# Shaping a minibinder against a Thermicanus DUF1462 family protein

The binder covers a patch of this DUF1462 family protein formed by helices and neighbouring loops, where a tryptophan lies among prolines, a leucine and basic side chains. The binder is a 79-residue helical miniprotein. All structures and effects on binding described here are computed, not measured.

Target sequence: MKPLEIIVIGSENYCATCIGAPSSRETASWLQSALSRRYDPSQFFVRYIDMDSVSGEEGISFLKDIEGDPFYPVIVIGGRVVSEGPPSLKGLYQELEQVGLKAKQKTSLAGG

Starting binder sequence: GDEEIRRIGRERYGVPEALAQVVLDLLTPENRAKFVDLVRSGKLPTKDFHDLVVGARIMKSPEKQDEFDEEFESIAAAN

Predicted complex (target, then binder):
């Protein structure tokens, strides 16, 4: 099974004045760790796109569906923007499970 | 108390005291006690402490508090 690509798009100049918010790059690193606690890491990977670098050209195509200025970080799953701004883990879980990721099954119940 | 955890965060984990305090303030009292125990015992890996700091900064609003506590509980269960 090929791992799902979860794209986090950010700008190093965005939210420089947001004292309480982490950078988009920090958010991407955090998402890799946070999602790895719920999903086996073989199922996905998080890739960061810096809009202020050469990789930003790829980011333009992902952001074309956003009206107006993006609120970074922007998260893209399956080519679709699923989040703008500080993410909600519960919202991301729903998006990931809709595209087929399976939450870890320790020794717990199959149902809920 | 909190001062001890802030000091350990700064000295052992490289976490500024203000950011360690954000984690302490955001957790429920029950989860705060578990966090304190993990930090004091040294059972909390450095990466997990840093993840909690980032998570607290992302999820510090009241409507996201249960998400942050769930993230902490996930980290605590792994340790």
């Amino acid at each position: 099974m090929k791992p799902l690509e979860i794209i986090v798009i950010g700008s190093e100049n965005y939210c420089a004045t947001c004292i309480g918010a982490p950078s988009s790059r920090e958010t991407a690193s955090w998402l890799q760790s946070a999602l790895s606690r719920r999903y086996d890491p073989s199922q996905f990977f998080v890739r960061y796109i810096d809009m202020d670098s050469v990789s930003g050209e790829e980011g333009i195509s992902f952001l074309k569906d956003i009206e107006g200025d993006p609120f970074y970080p922007v998260i893209v799953i399956g080519g679709r923007v699923v989040s703008e701004g500080p993410p909600s883990l519960k919202g991301l879980y729903q998006e990931l499970e809709q595209v087929g990721l399976k939450a870890k099954q320790k020794t717990s119940l199959a149902g809920g | 108390g909190d001062e001890e955890i802030r000091r350990i965060g700064r000295e052992r984990y490289g976490v500024p005291e203000a950011l360690a305090q954000v984690v302490l303030d955001l957790l429920t009292p029950e989860n705060r006690a578990k966090f304190v125990d993990l930090v004091r015992s040294g059972k909390l890996p450095t990466k997990d402490f840093h993840d909690l700091v980032v998570g607290a900064r992302i999820m510090k609003s009241p409507e996201k508090q249960d998400e942050f506590d769930e993230e902490f509980e996930s980290i605590a269960a792994a340790n």

Binder helix 4 lies across target Pro22 and Trp30, while helix 5 reaches target Arg37 and the stretch from Pro86 to Lys90. Each round mutates the running best binder and is compared with it. Mutations carry forward only where stated.

## Helix 5 and outlying positions

Round 1 combines Lys64Leu and Glu71Asp. Lys64 hydrogen-bonds to the backbone of target Pro86, and Glu71 touches target Ala34 and forms a salt bridge with target Arg37. Predicted binding is improved, and both mutations are kept. Leu64 rests on target Ser88, Asp71 retains the bridge and meets target Leu89, and binder Ser74 now reaches target Arg37. The shorter acid may let the helix sit closer, although either mutation could be responsible.

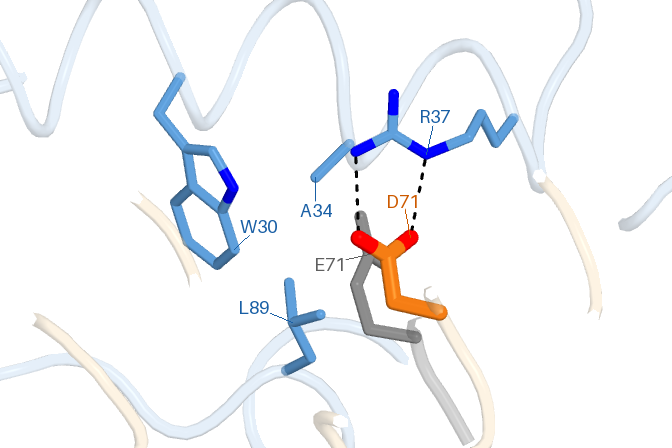
Glu71Asp near target Trp30, Ala34, Arg37 and Leu89, with the old side chain gray, the new one orange and target residues blue. Only one of the repeated predictions is pictured each time, with dashes for its possible hydrogen bonds; a bond that most other predictions lack is treated as absent in the text.

Round 2 pairs Ala18Met with Ile75Asn, replacing residues that lie against target Ile19 and Arg37, respectively. The variant is expected to be a much weaker binder. It cannot be placed reliably on the target, so crowding at position 18 and lost nonpolar contact at 75 are only possibilities.

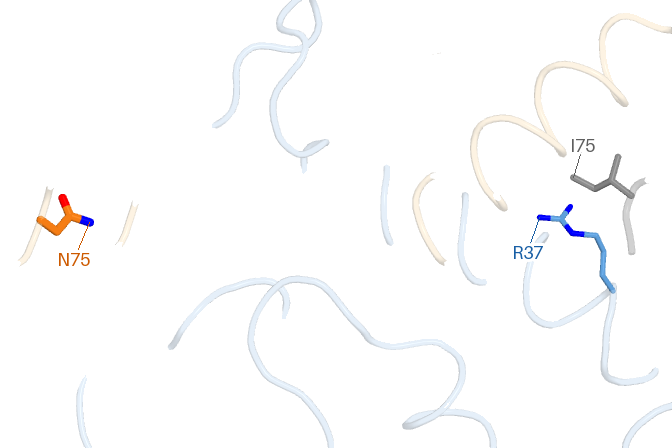
Ile75Asn beside target Arg37, with the variant overlaid on the earlier pose.

Round 3 introduces Leu64Phe, Glu67Arg and Asp71Tyr. Leu64 touches target Ser88, Glu67 hydrogen-bonds to target Ser88 and the Leu89 and Lys90 backbone, and Asp71 pairs with target Arg37. Predicted binding is reduced. Phe64 only grazes target Pro86, Arg67 has no lasting partner, and Tyr71 trades the salt bridge for packing and a hydrogen bond with target Trp30. Removing acids from beside a basic surface is a likely cost.

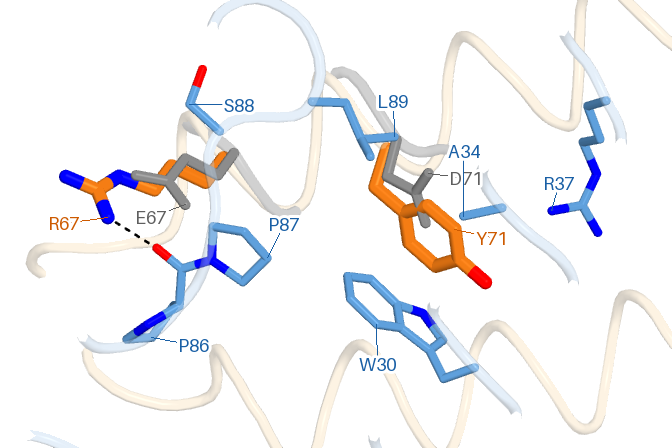
Glu67Arg and Asp71Tyr near target Trp30, Arg37 and Ser88, with the old binder overlaid on the new pose.

In round 4, Ala18Gly removes a methyl group touching target Ile19, and Asp71Arg reverses the charge paired with target Arg37. Predicted binding is greatly reduced. No dependable model of the complex emerges, but repulsion between arginines and loosening of helix 2 by glycine are both plausible.

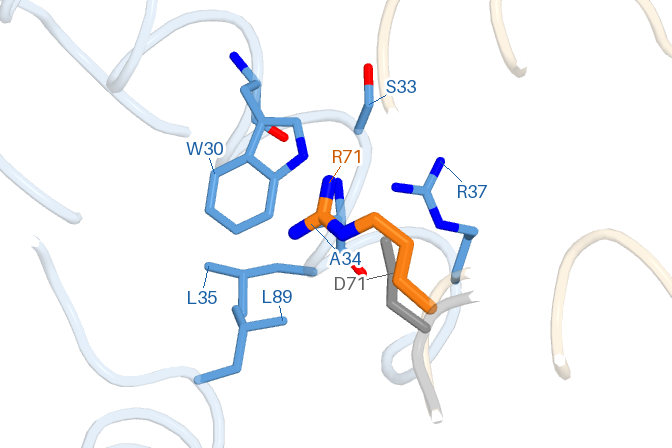
Asp71Arg near target Trp30, Arg37 and Leu89, overlaid on the earlier pose.

Round 5 makes Glu67Asp, Glu70Met and Ser74Tyr. Glu67 holds target Ser88 through Lys90, Glu70 forms a salt bridge with target Lys90, and Ser74 touches target Arg37. This design is expected to be a stronger binder and becomes the running best. Asp67 preserves the hydrogen bonds, Met70 lies against target Lys90 and Tyr93, and Tyr74 contacts target Arg37 and hydrogen-bonds to target Arg38. Broader packing may outweigh an exposed salt bridge, though the individual effects are not separated.

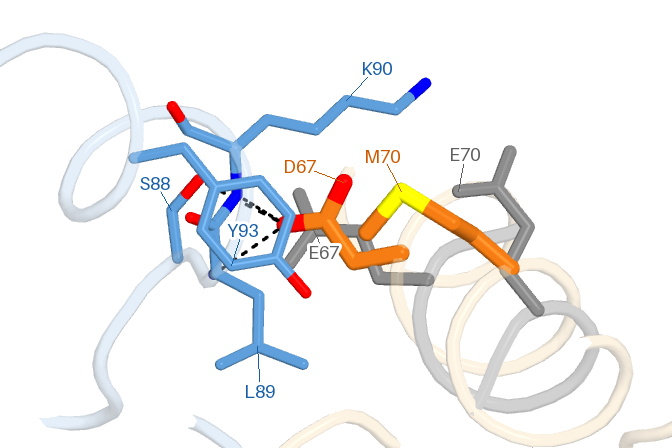
Glu67Asp and Glu70Met with target Ser88, Leu89, Lys90 and Tyr93.

Round 6 tests Gly55Ala, where glycine grazes target Trp30, and Ile75Val, where isoleucine leans on target Arg37. Predicted binding is sharply reduced. Ala55 now meets the tryptophan, but binder Asp51 loses its backbone hydrogen bond to it. Val75 scarcely reaches the arginine, and binder Tyr74 leaves target Arg38. The added methyl may displace helix 4, or valine may be too short.

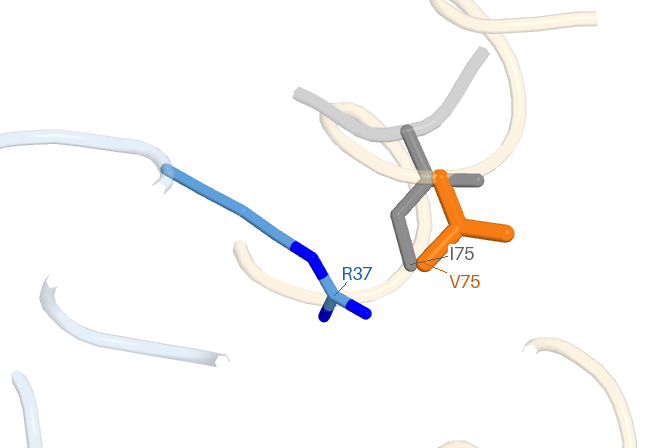
Ile75Val beside target Arg37.

Round 7 makes only Asp69Asn, at a helix 5 position without persistent target contact. Predicted binding is improved, and the mutation is retained. Asn69 has no steady partner either, so the contacts do not explain the gain.

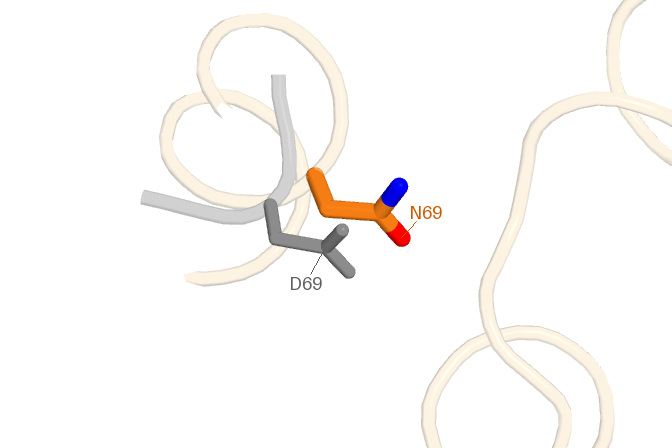
Asp69Asn, with no target residue near enough to draw.

## Helices 2, 4 and 5 around the target tryptophan

Round 8 combines Val54Leu and Arg57Pro. Val54 sits against target Pro22 and Trp30, while Arg57 engages the target's Gly20 backbone, Pro22 ring and Glu26 charge. The result is expected to be a weaker binder. Leu54 keeps only the tryptophan contact and Pro57 only the proline contact. Proline cannot supply arginine's polar interactions and may also distort helix 4.

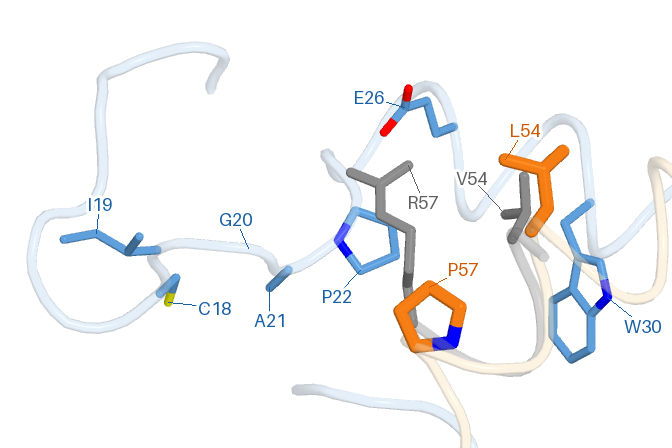
Val54Leu and Arg57Pro with target Gly20, Pro22, Glu26 and Trp30.

Round 9 restores starting residues through Asp67Glu and Tyr74Ser. Asp67 bonds to target Ser88 through Lys90, and Tyr74 here touches target Arg37, Arg38 and Tyr93. Predicted binding is greatly reduced. Glu67 lacks the bond to target Ser88, Ser74 reaches only target Arg37, and binder Met70 loses target Lys90 and Tyr93. The longer acid may fit poorly alongside Met70, although it is not tested alone.

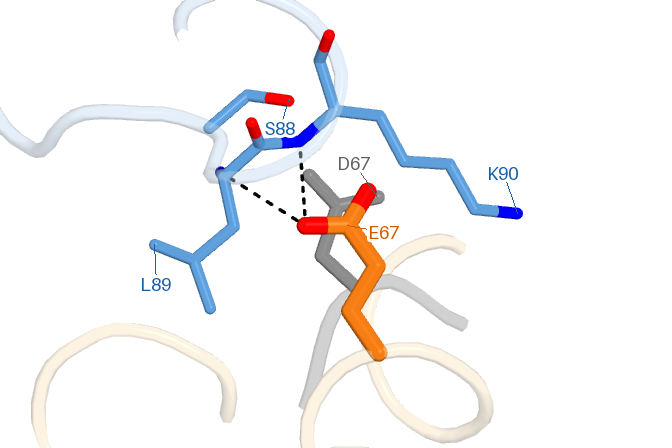
Asp67Glu with target Ser88, Leu89 and Lys90.

Round 10 makes Val22Ala in helix 2, where valine has no regular target partner. Predicted binding is essentially unchanged, and valine stays. Alanine also makes no lasting contact, consistent with a position outside the interface.

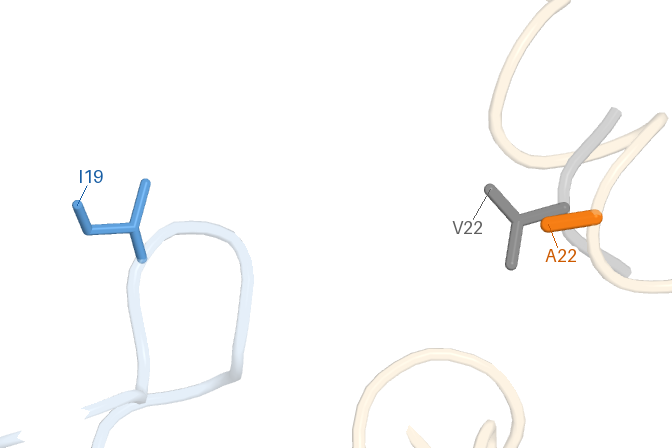
Val22Ala near target Ile19.

Round 11 brings together Lys47Gln, Gly55Ile and Tyr74Leu. Lys47 lies near the like charge of target Arg37, Gly55 skims target Trp30, and Tyr74 contacts target Arg37, Arg38 and Tyr93. A much weaker binder is expected, and its placement is uncertain. Together with round 6, this suggests little room at position 55, though neither round isolates it.

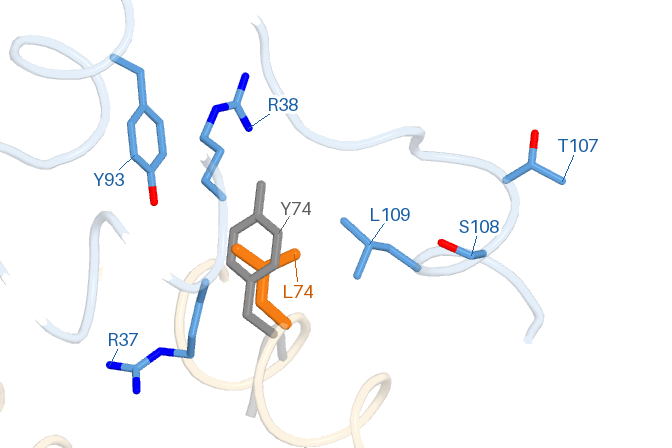
Tyr74Leu near target Arg37, Arg38 and Tyr93.

Round 12 applies Pro16Ala and Ala18Ile, in a loop and helix 2. Neither residue steadily touches the target in the running best. Predicted binding is about the same, and the pair is not adopted. The replacements likewise form no stable contacts, which may explain the tolerance.

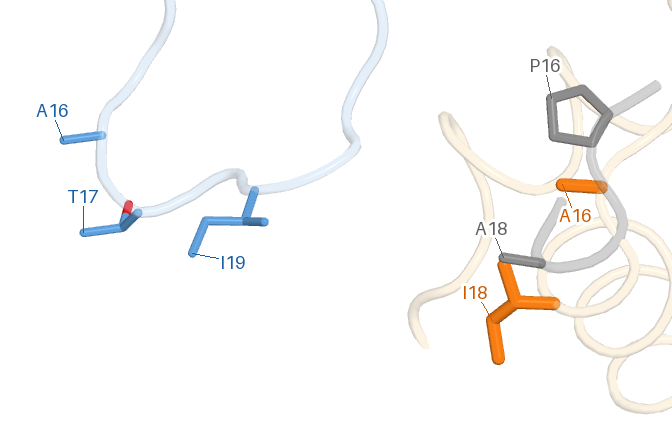
Pro16Ala and Ala18Ile near target Ala16, Thr17 and Ile19.

Round 13 couples Leu19Tyr, at a binder position with no steady partner, to Asp71Asn, at the salt bridge with target Arg37. Predicted binding is strongly reduced. Tyr19 remains unengaged, while Asn71 hydrogen-bonds to the arginine and still touches target Leu89. Lost charge at 71 is a plausible cause, even though binder Asp48 now bridges to that arginine; tyrosine could also disturb the binder's fold.

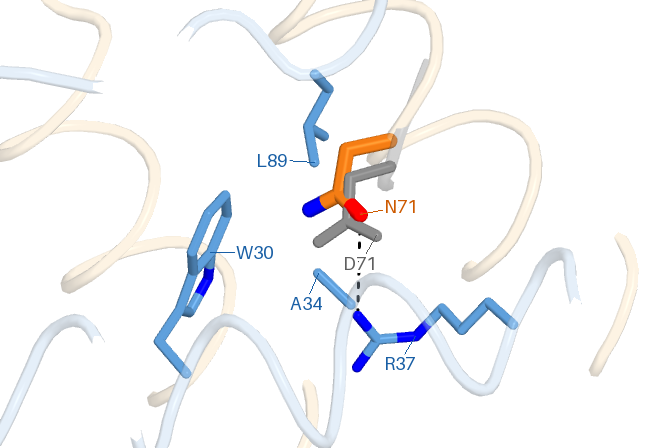
Asp71Asn with target Trp30, Ala34, Arg37 and Leu89.

Round 14 introduces Arg57Pro, Leu64Arg and Asp67Asn. Arg57 contacts target Gly20, Pro22 and Glu26, while Leu64 and Asp67 both meet target Ser88. The variant is expected to be a far weaker binder. Pro57 retains only target Pro22, Arg64 bonds to the target Pro86 backbone, and Asn67 keeps its bonds to the target backbone but loses Ser88. Weakened polar anchoring on both helices probably contributes.

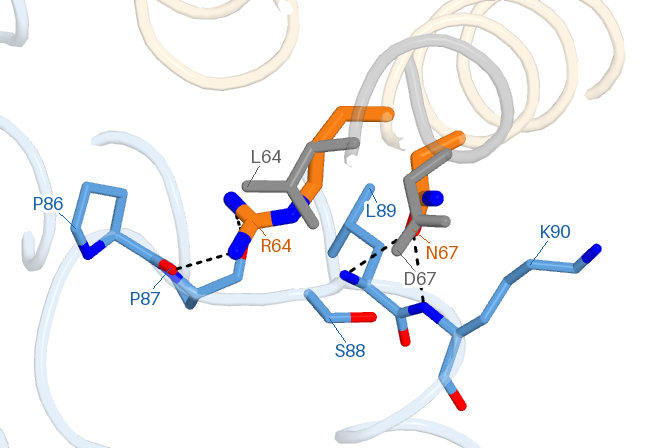
Leu64Arg and Asp67Asn along target Pro86 through Lys90.

Round 15 alters helix 4 with Lys47Leu, Val54Pro and Arg57Leu. Lys47 is near target Arg37, Val54 touches target Pro22 and Trp30, and Arg57 bonds to target Gly20 and Glu26. Predicted binding is greatly reduced, with no trustworthy bound arrangement. Proline may break the helix, and leucine cannot replace arginine's hydrogen bonding.

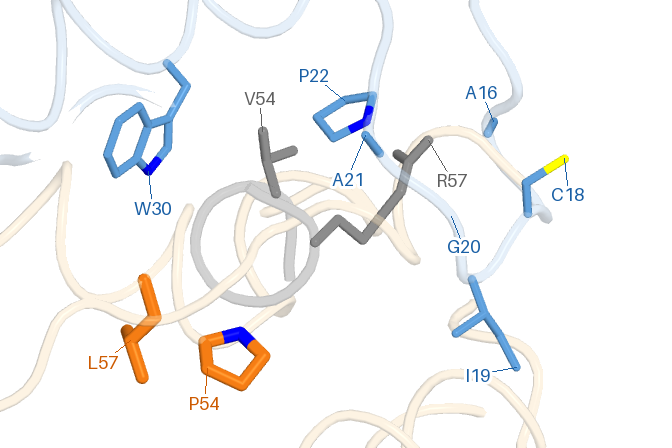
Val54Pro and Arg57Leu near target Gly20, Pro22 and Trp30, overlaid on the earlier pose.

Round 16 comprises Asp48Asn, Asp66Trp and Tyr74Glu. The aspartates lightly brush target Arg37 and Lys90, respectively, and Tyr74 lies against target Arg37, Arg38 and Tyr93. The prediction is a much weaker binder. The complex is too uncertain for contacts to explain why.

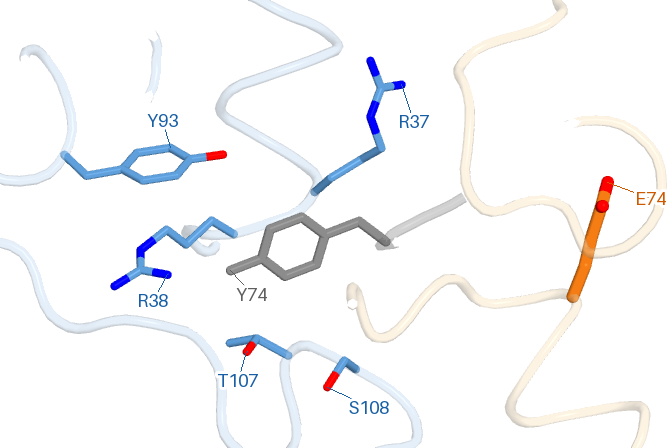
Tyr74Glu near target Arg37, Arg38 and Tyr93, overlaid on the earlier pose.

Round 17 joins Leu19His with Val54Met. Binder Leu19 has no lasting target contact, while Val54 rests on target Pro22 and Trp30. Predicted binding is improved, and both mutations enter the running best. His19 gains no partner. Met54 keeps valine's contacts and adds target Glu26, which loses its salt bridge to binder Arg57. Flexible methionine may fill this surface better, though His19 could contribute indirectly.

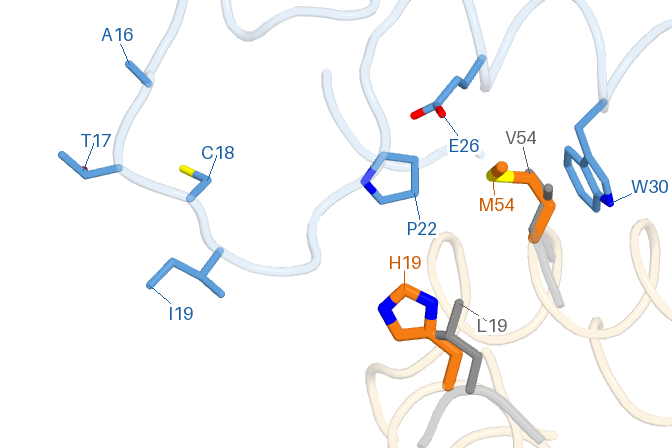
Val54Met and Leu19His with target Ile19, Pro22, Glu26 and Trp30.

## The connecting loop and the rim of helix 5

Round 18 makes Met59Lys in the loop after helix 4, where methionine nestles against target Trp30 and Leu89. Predicted binding is greatly reduced. Lysine keeps both contacts and even adds a hydrogen bond to the target Pro87 backbone. The likely penalty is stripping water from a charged group in a nonpolar site, which that bond may not repay.

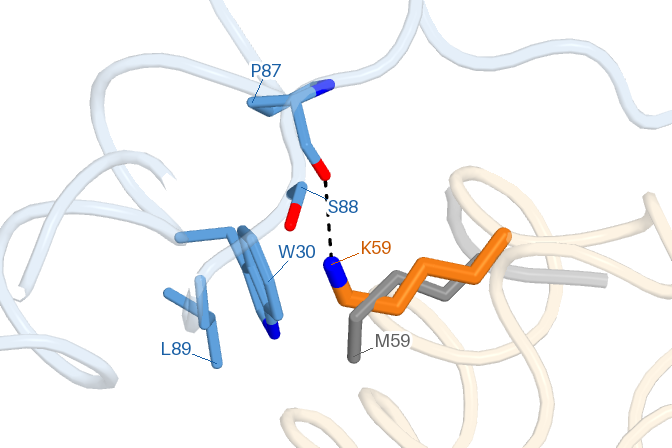
Met59Lys with target Trp30, Pro87, Ser88 and Leu89.

Round 19 makes Tyr74Ala, removing a side chain that touches target Arg37 and hydrogen-bonds to target Arg38. Predicted binding is roughly unchanged, and tyrosine stays. Ala74 hardly reaches target Arg37, while binder Met70 gains contact with target Leu89. The ring thus appears dispensable here, suggesting that the accompanying mutations matter more in rounds 5 and 9.

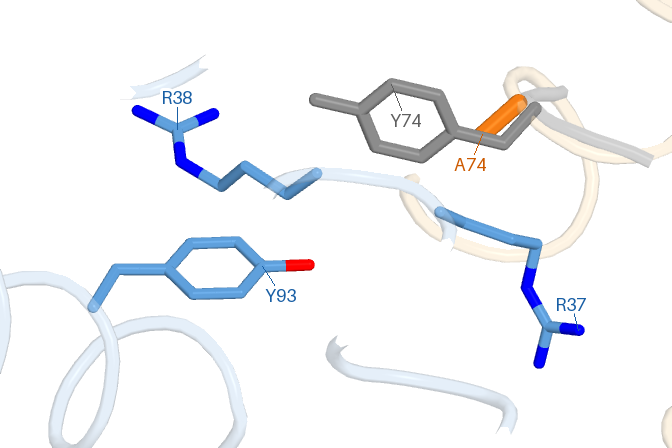
Tyr74Ala with target Arg37, Arg38 and Tyr93.

## The whole interface

The best design overall comes from round 17 and carries Leu19His, Val54Met, Lys64Leu, Glu67Asp, Asp69Asn, Glu70Met, Glu71Asp and Ser74Tyr. It is expected to be a much stronger binder than the start, and its interface is modelled with confidence.

Final binder sequence: GDEEIRRIGRERYGVPEAHAQVVLDLLTPENRAKFVDLVRSGKLPTKDFHDLVMGARIMKSPELQDDFNMDFEYIAAAN

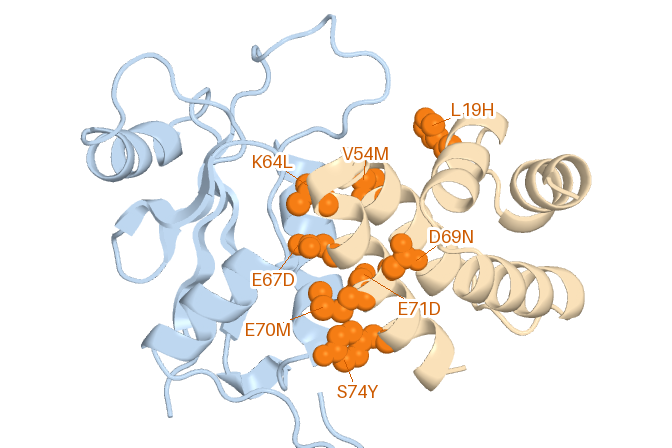
The final complex, with the target pale blue, the binder pale orange and side chains that differ from the start as orange spheres.

The predictions favor a nonpolar centre, with binder Met54, Ile58 and Met59 around target Trp30 and the backbone of binder Asp51 hydrogen-bonded to it. They also favor short acids on helix 5: Asp67 at target Ser88 and the Leu89 and Lys90 backbone, and Asp71 opposite target Arg37. Binder Leu64, Met70 and Ile75 add packing and Arg57 bonds to the target backbone, while position 74 accepts tyrosine or alanine.

The clearest thing to avoid is lysine at binder position 59. With less certainty, because these mutations come in combinations, the predictions also disfavor losing the acids at 67 and 71, placing proline in helix 4, enlarging Gly55, and making Ile75 smaller or polar.